# Shaping a helical minibinder against a CdiI immunity protein

Target sequence: MNKELELDNLIMNYFGRDCGLIDGSDEIRPKIDVYLRQSGKGMQARLLENIRVFLSQGSQLDHAFRTRYGEYFLTELWGTTPEDFLRQVQNAVIR

Starting binder sequence: SMTITRLYPRLMALTARSMVHKIAKAENSGKSEKDQEKEIEKIIKRTERKMKEKKRAYEKLLAQ

Modelled complex:
């Protein structure tokens, strides 16, 4: 499936870009917070749906996440996993 | 792989820049010199721990 996702925007533009000068943070939650300030509720709703679909994959989650995002974002280097990362994003959007 | 070799130095640099920013903020906090020094020591120790964790993750991925 090659459908464009809102999750792509979050990961590729906020975690996969070399823009640390603007944000300055080396931590996941501050970068998610930048995304939330710059996104609307429609975008965030699509993001939550994308996450739900990823999390529904069970044993295939890690493979699917690495296949799609591994060139931009390796969760191991951020001290997390695909599931834990996606849960952190959900929690930040919901509260 | 080539991806991790590209991403790792960027993340180490980001962590180092984050430390420099936090230290500058502590120095401009208006707290006593002693409280500033305690905060700076915590920032440095936390940064060292984060860098060690990233290095370990990097080495593990290289071994794959």
């Amino acid at each position: 499936m090659n459908k464009e996702l809102e999750l792509d925007n979050l990961i590729m533009n906020y975690f996969g870009r070399d823009c640390g000068l603007i944000d300055g943070s080396d931590e996941i939650r501050p970068k998610i917070d930048v995304y939330l300030r710059q996104s609307g509720k429609g975008m965030q709703a699509r993001l939550l749906e994308n996450i739900r679909v990823f999390l529904s994959q069970g044993s295939q989650l890690d493979h699917a996440f690495r296949t799609r995002y591994g060139e931009y974002f390796l969760t191991e280097l951020w001290g997390t996993t695909p599931e834990d990362f996606l849960r952190q994003v959900q929690n930040a959007v919901i509260r | 792989s080539m991806t991790i070799t590209r991403l790792y130095p960027r993340l180490m640099a980001l962590t180092a820049r984050s430390m420099v920013h936090k230290i500058a903020k502590a120095e401009n906090s208006g707290k006593s010199e002693k409280d500033q020094e305690k905060e700076i020591e915590k920032i440095i120790k936390r940064t060292e721990r984060k860098m060690k964790e990233k290095k370990r993750a990097y080495e593990k991925l290289l071994a794959q």

The target is a CdiI immunity protein domain-containing protein from Enterobacterales, and the binder is a 64-residue minibinder. The site combines an acidic target loop, carrying D26 and E27, with a largely nonpolar patch formed by Y72, L74, L77 and W78 and bordered by E71 and E76. Helix 1 of the binder lays I4, L7 and L11 on the patch and L14, T15, S18 and K22 along the loop. Helix 2 brings R46 and K50 to the loop, and A57 and L61 to target E76 and L77.

All structures and binding effects described here are computed, and none is measured. Each trial makes one or more substitutions in the working design, meaning the best binder so far.

## Helix 1 along the target surface

Trial 1 makes Y8F/T15L/S18Q. Binder Y8 only grazes target L77, while T15 and S18 both pack against target D26 and hydrogen-bond to it. Together, the substitutions are predicted to weaken binding greatly, and no reliable pose emerges. Losing the hydroxyl groups beside D26 may matter, but their effect cannot be separated from that of Y8F. The starting design is kept.

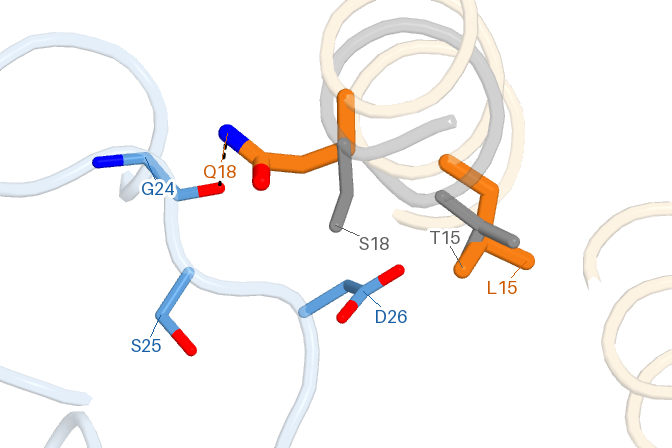
Binder substitutions S18Q and T15L beside target G24, S25 and D26, with old side chains in gray, new ones in orange and target residues in blue. Each close-up shows one of several predicted models, with close polar atoms joined by dashes; the text follows the consensus of the predictions, so the two can differ.

Trial 2 makes Y8H, changing only the tyrosine at the edge of target L77. With it, the binder is expected to bind far less avidly, and it cannot be placed with confidence. Histidine is smaller and more polar, so it may be a poorer neighbor for leucine, although so light a contact hardly explains so large a loss.

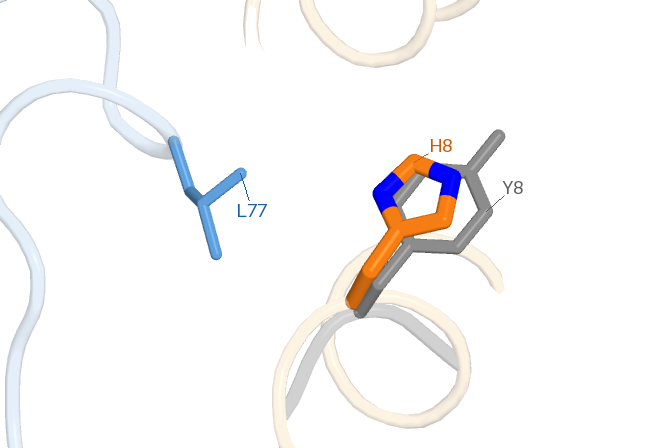
Binder substitution Y8H beside target L77.

Trial 3 makes L7K, replacing a leucine that rests against target Y72 and L74. Relative to the working design, the predicted interaction is much weaker, with no dependable pose. The likely reason is that lysine brings a charge into a nonpolar contact, where shedding its surrounding water is costly.

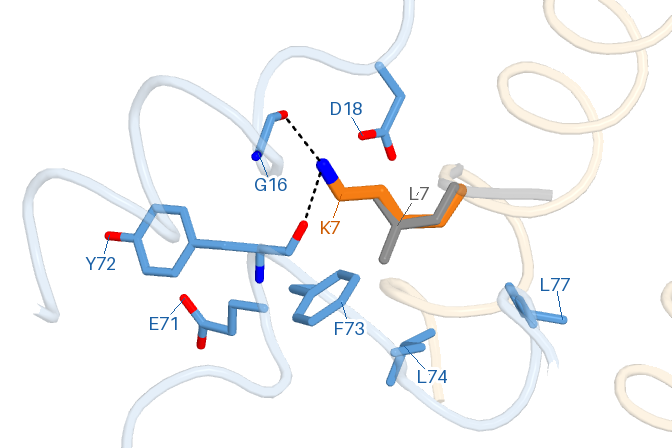
Binder substitution L7K among target residues including E71, Y72 and L74.

## Around target D26 and L77

Trial 4 makes K54R in helix 2, where the lysine only brushes target D26 and L77. This binder is predicted to engage the target much more tightly than the working design does. R54 forms a salt bridge with D26 and a hydrogen bond to its backbone. Binder Y8 now packs against L77 and binder K50 against D26, while binder A57 loses target E76. Arginine's broad guanidinium group can probably reach side chain and backbone together in a way lysine cannot. K54R is carried forward.

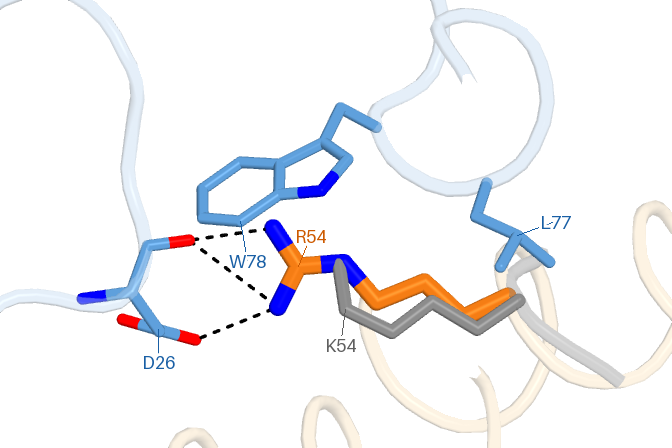
Binder substitution K54R with target D26, L77 and W78.

Trial 5 makes Y8F, removing the hydroxyl from a ring that now lies against target L77. The substitution leaves predicted binding about as it is. Phenylalanine keeps the L77 contact, suggesting that the ring is enough in this particular design. The working design retains Y8.

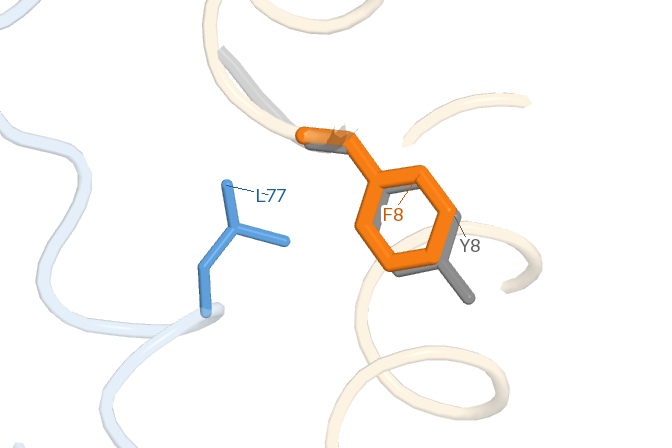
Binder substitution Y8F beside target L77.

Trial 6 makes T3I/S18A/K22R. Binder T3 packs against target E71, S18 packs against and hydrogen-bonds to target D26, and K22 now only skims D26 and E27. With these substitutions, the binder is expected to bind more avidly. I3 keeps the E71 contact, A18 rests on D26 without the hydrogen bond, and R22 forms a salt bridge with D26. Binder L14 also gains target W78. The salt bridge may help, but no single substitution can be credited. All three join the working design.

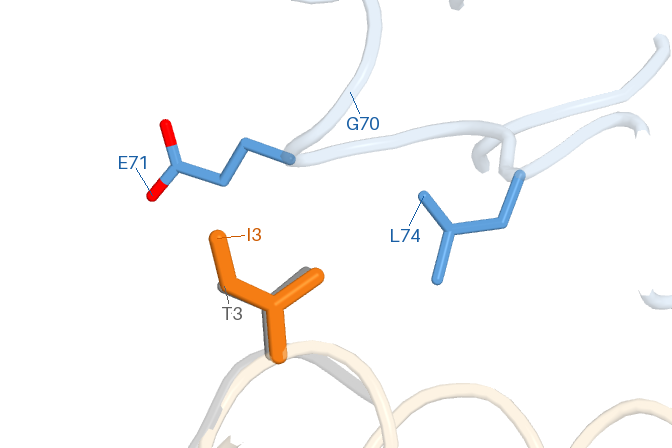
Binder substitution T3I with target G70, E71 and L74.

## The nonpolar patch

Trial 7 makes L7V at the leucine seated on target Y72 and L74. Relative to the working design, the computed interaction is far weaker, and no convincing pose is found. Valine is nonpolar, but it is shorter and less favorable in a helix. Taken with L7K, this suggests that the position needs leucine's shape as well as its hydrophobicity.

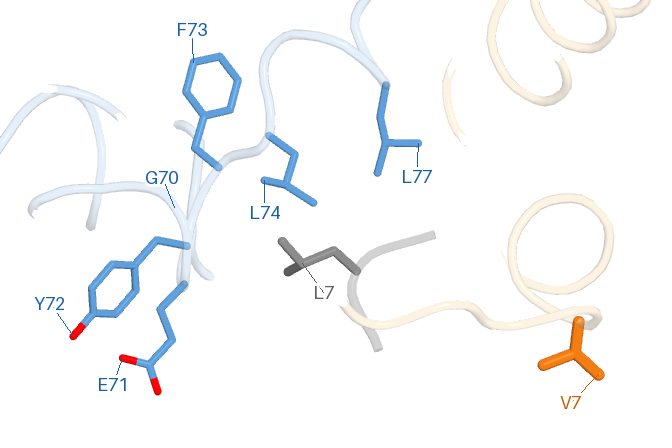
Binder substitution L7V, laid onto the earlier design's pose, near target E71, Y72 and L74.

Trial 8 makes R6H/L14Y/L61N. Binder R6 has only a marginal contact with target E71, L14 lies across target G24, S25, D26 and W78, and L61 covers target E76 and L77. This binder is predicted to engage the target far less tightly than the working design does, and its placement is uncertain. Tyrosine could crowd the loop and asparagine could leave L77 poorly covered, but neither effect is isolated.

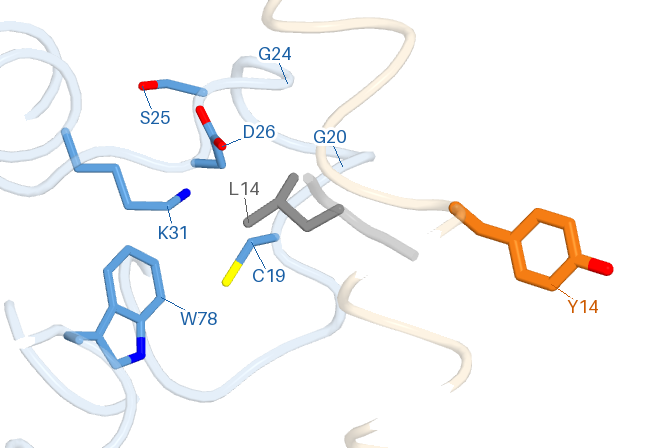
Binder substitution L14Y, laid onto the earlier design's pose, near target G24, S25, D26 and W78.

Trial 9 makes L11F/A57I/Y58V. Binder L11 sits on target L77 and W78, A57 packs against L77, and Y58 just reaches it. The set sharply weakens predicted binding. F11 keeps the same partners, I57 packs against target E76 instead, and V58 stays marginal. Binder L61 loses L77, and although binder T15 regains target D26, R54 exchanges its bonds to D26 for a hydrogen bond to the L77 backbone. Added bulk over the patch may disturb the seating of helix 2. The working design is unchanged.

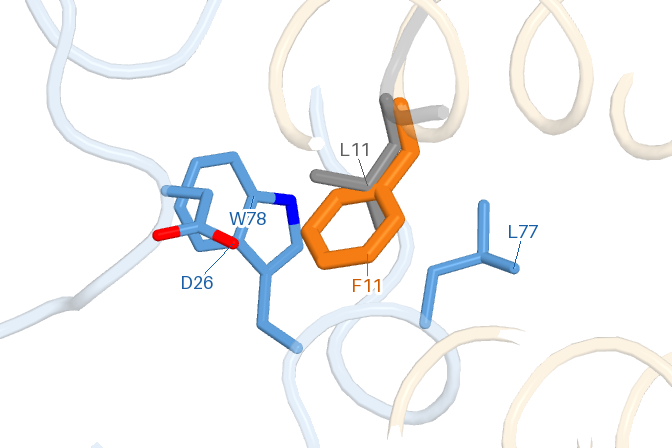
Binder substitution L11F with target D26, L77 and W78.

## The basic residues of helix 2 and the start of helix 1

Trial 10 makes R46Y/K50N/R54F. All three original residues form salt bridges with the target's acidic loop: R46 with E27, K50 with D26 and E27, and R54 with D26. The new binder is expected to bind about as avidly as before, but it adopts a different pose. Y46 hydrogen-bonds to the backbone of target R17 and packs against target D18, C19 and I22. F54 lies on target M12, N13 and Y72, while N50 grazes M12 and N13. Aromatic packing elsewhere seems to offset the lost charge pairs, so this says little about their value in the original pose. The variant is not adopted.

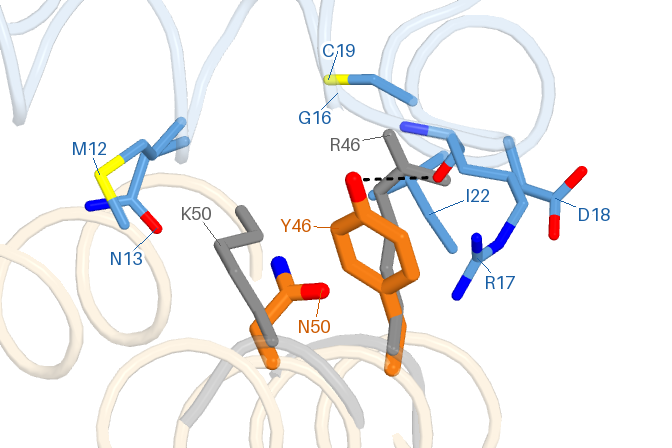
Binder substitutions R46Y and K50N, with the old binder laid onto the new pose, near target M12, N13, R17, D18, C19 and I22.

Trial 11 makes Y8F in the current working design, where the tyrosine has only a light contact with target L77. The substitution makes the predicted interaction much weaker, leaving no trustworthy pose. It was neutral in trial 5, before T3I/S18A/K22R, and the contacts do not explain the difference. Tolerance in one sequence need not carry over to another.

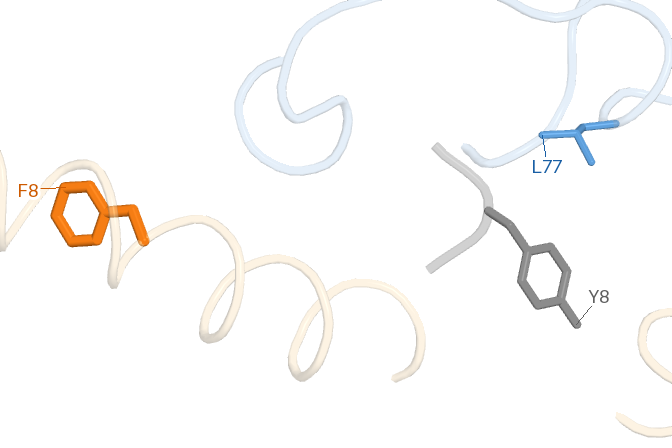
Binder substitution Y8F, laid onto the earlier design's pose, beside target L77.

Trial 12 makes K50R. The lysine packs against target D26 and forms salt bridges with D26 and E27. The binder bearing K50R is predicted to engage the target less tightly than the working design does. R50 keeps those bridges and adds packing against E27, and binder R54 gains a hydrogen bond to the backbone of target L77. These contacts do not account for the decline, a reminder that added contacts need not improve a design.

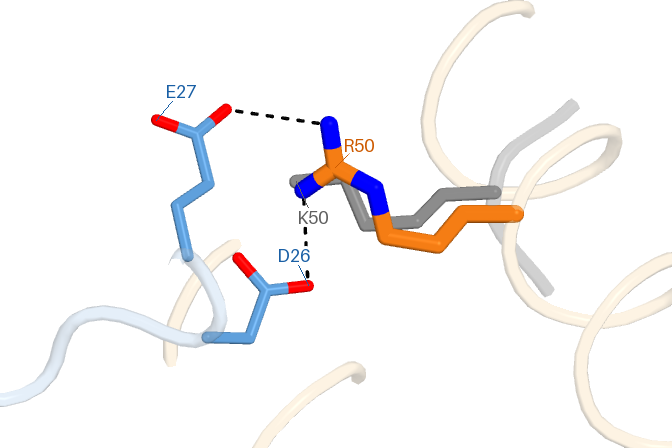
Binder substitution K50R with target D26 and E27.

Trial 13 makes I4V, trimming a carbon from the side chain that meets target L74. This greatly weakens predicted binding. V4 has no lasting contact with the target, the pose shifts, and binder L14 loses target W78. The extra reach of isoleucine probably helps hold helix 1 in register on the patch.

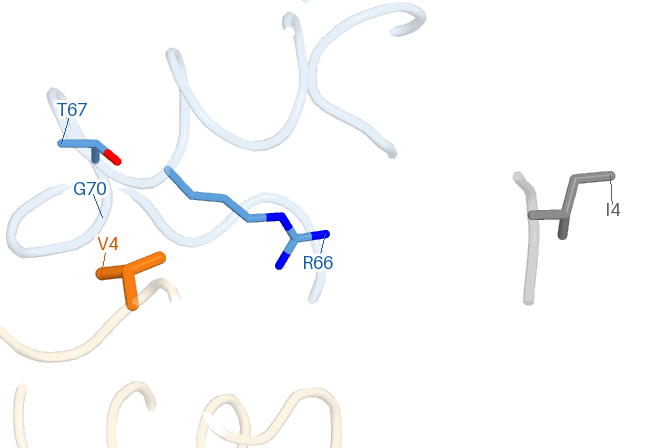
Binder substitution I4V, with the old binder laid onto the new pose, near target R66, T67 and G70.

Trial 14 makes K50L, putting a nonpolar residue in place of the lysine that bridges target D26 and E27. With it, the binder is expected to bind far less avidly. L50 scarcely reaches D26, and binder R54 loses its own salt bridge there. Binder R46 gains a bridge to D26 and packing against E27, apparently without compensating. In this pose, lysine may both pair with the loop and help keep R54 in place.

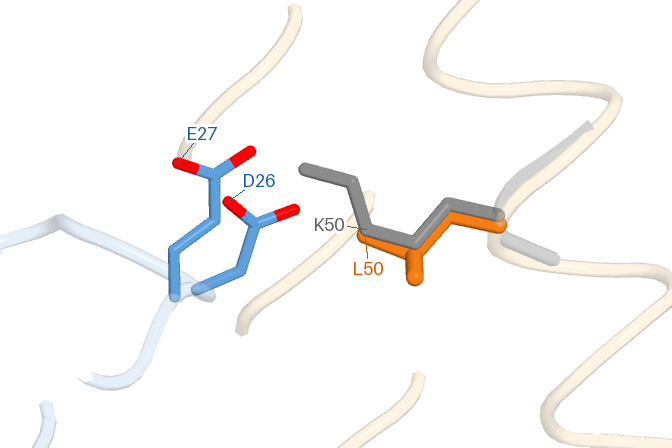
Binder substitution K50L with target D26 and E27.

Trial 15 makes K50D, reversing the charge that faces target D26 and E27. Relative to the working design, the modelled interaction is far weaker, with no reliable pose. Repulsion between carboxylates is a likely cause. K50 stays, and since arginine also falls short, the position seems to favor lysine's shape as well as its charge.

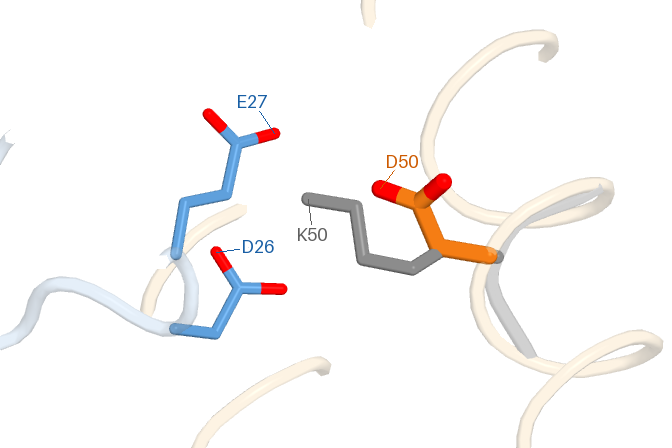
Binder substitution K50D, laid onto the earlier design's pose, with target D26 and E27.

## The face and flanks of helix 1

Trial 16 makes P9M at a position with no persistent target contact. The binder bearing P9M is predicted to engage the target more tightly than the working design does. M9 has no persistent contact either, but its neighbor R10 gains a hydrogen bond to the backbone of target G16. Proline lacks the amide hydrogen used in helical hydrogen bonding, so replacing it may make helix 1 more regular and position R10 better. P9M is carried forward.

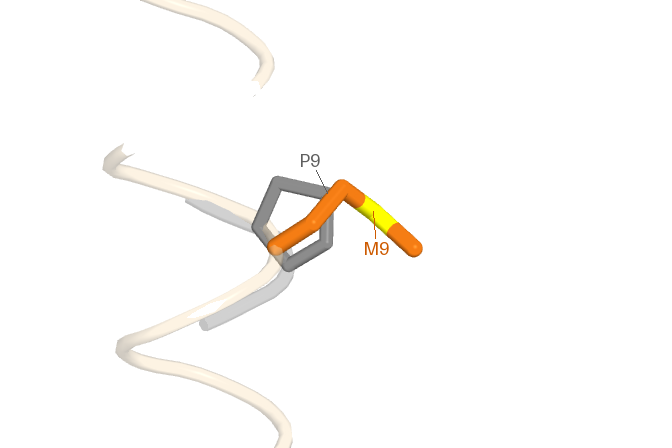
Binder substitution P9M, with no target residue close enough to be drawn.

Trial 17 makes I3V/L7F/L14V. Binder I3 contacts target E71, L7 contacts target E71, Y72 and L74, and L14 spans target G24, S25, D26 and W78. The set weakens predicted binding by a large margin. Both valines make only glancing contacts, F7 loses L74, and binder A18 leaves D26. Meanwhile, binder R17 and H21 meet target I22, and binder K25 pairs with target D23. The reshaped face probably fits the site less well, though the substitutions cannot be judged separately.

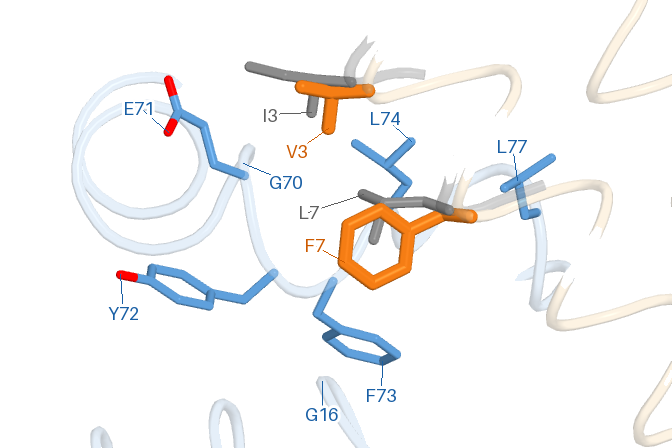
Binder substitutions L7F and I3V among target residues including G70, E71, Y72 and L74.

Trial 18 makes H21Y, replacing a histidine that lightly touches target D23. With it, the binder is expected to bind much less avidly, and no pose is well supported. The larger ring might fit poorly beside the loop, but the faint original contact offers little explanation.

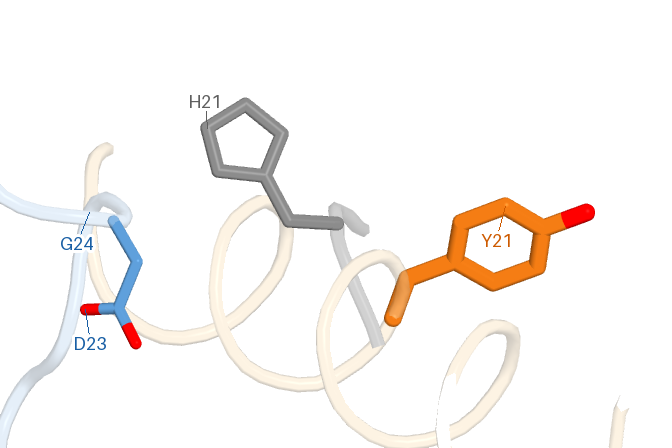
Binder substitution H21Y, laid onto the earlier design's pose, near target D23 and G24.

Trial 19 makes H21R at the same histidine beside target D23. Relative to the working design, the predicted interaction is far weaker, and the binder has no dependable placement. Arginine could in principle pair with aspartate, so a complementary charge is evidently not enough. Both replacements are longer than histidine, which hints at a size limit without establishing one. H21 stays.

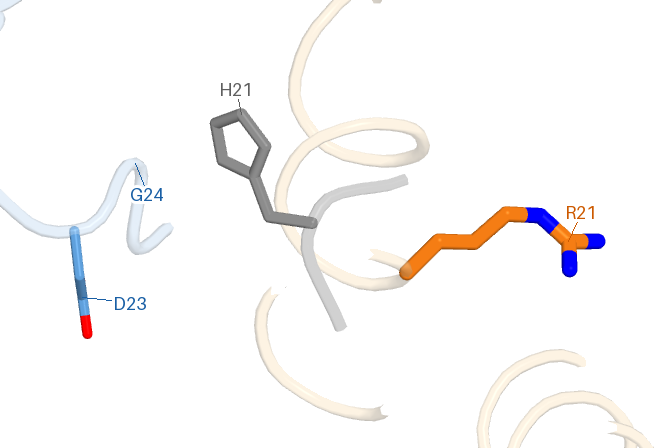
Binder substitution H21R, laid onto the earlier design's pose, near target D23 and G24.

## The whole interface

The best design is the one from trial 16, which carries T3I/P9M/S18A/K22R/K54R. It is predicted to bind far more strongly than the starting design, and its interface is modelled with confidence.

Final binder sequence: SMIITRLYMRLMALTARAMVHRIAKAENSGKSEKDQEKEIEKIIKRTERKMKERKRAYEKLLAQ

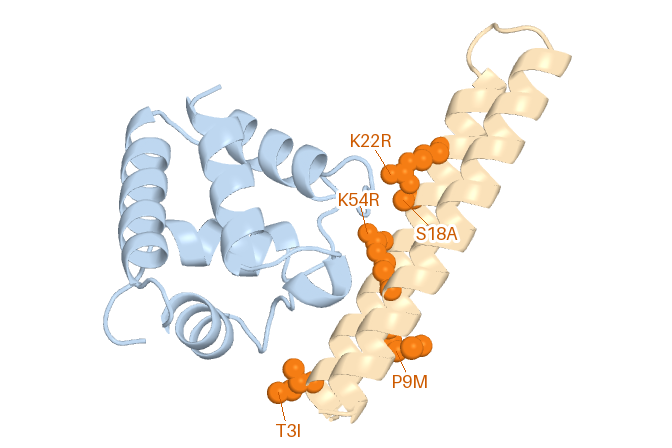
The whole final complex, with the target in pale blue, the binder in pale orange and the side chains that differ from the start as orange spheres.

At the target's nonpolar patch, the predictions favor closely fitted hydrophobic side chains. These are binder I4 on target L74, L7 on target Y72 and L74, L11 on target L77 and W78, and L14 between W78 and the acidic loop. The evidence is most direct for I4 and L7, since L11 and L14 are changed only in combinations. Binder I3, Y8, A57 and L61 line the edges, with tyrosine the safest choice tried at position 8.

At the target's acidic loop, the predictions favor specific positive residues: arginine at binder position 54 for the side chain and backbone of D26, and lysine at 50 for D26 and E27. Binder R22 and the small A18 also meet D26, though they are supported only as part of a group. Along helix 1, methionine is favored over proline at position 9, while binder R10 bonds to the backbone of target G16 and binder R17 pairs with target D18.

For this pose, the predictions argue against shortening binder I4 or L7, putting a charge at position 7, making position 50 nonpolar or acidic, and replacing H21 with tyrosine or arginine.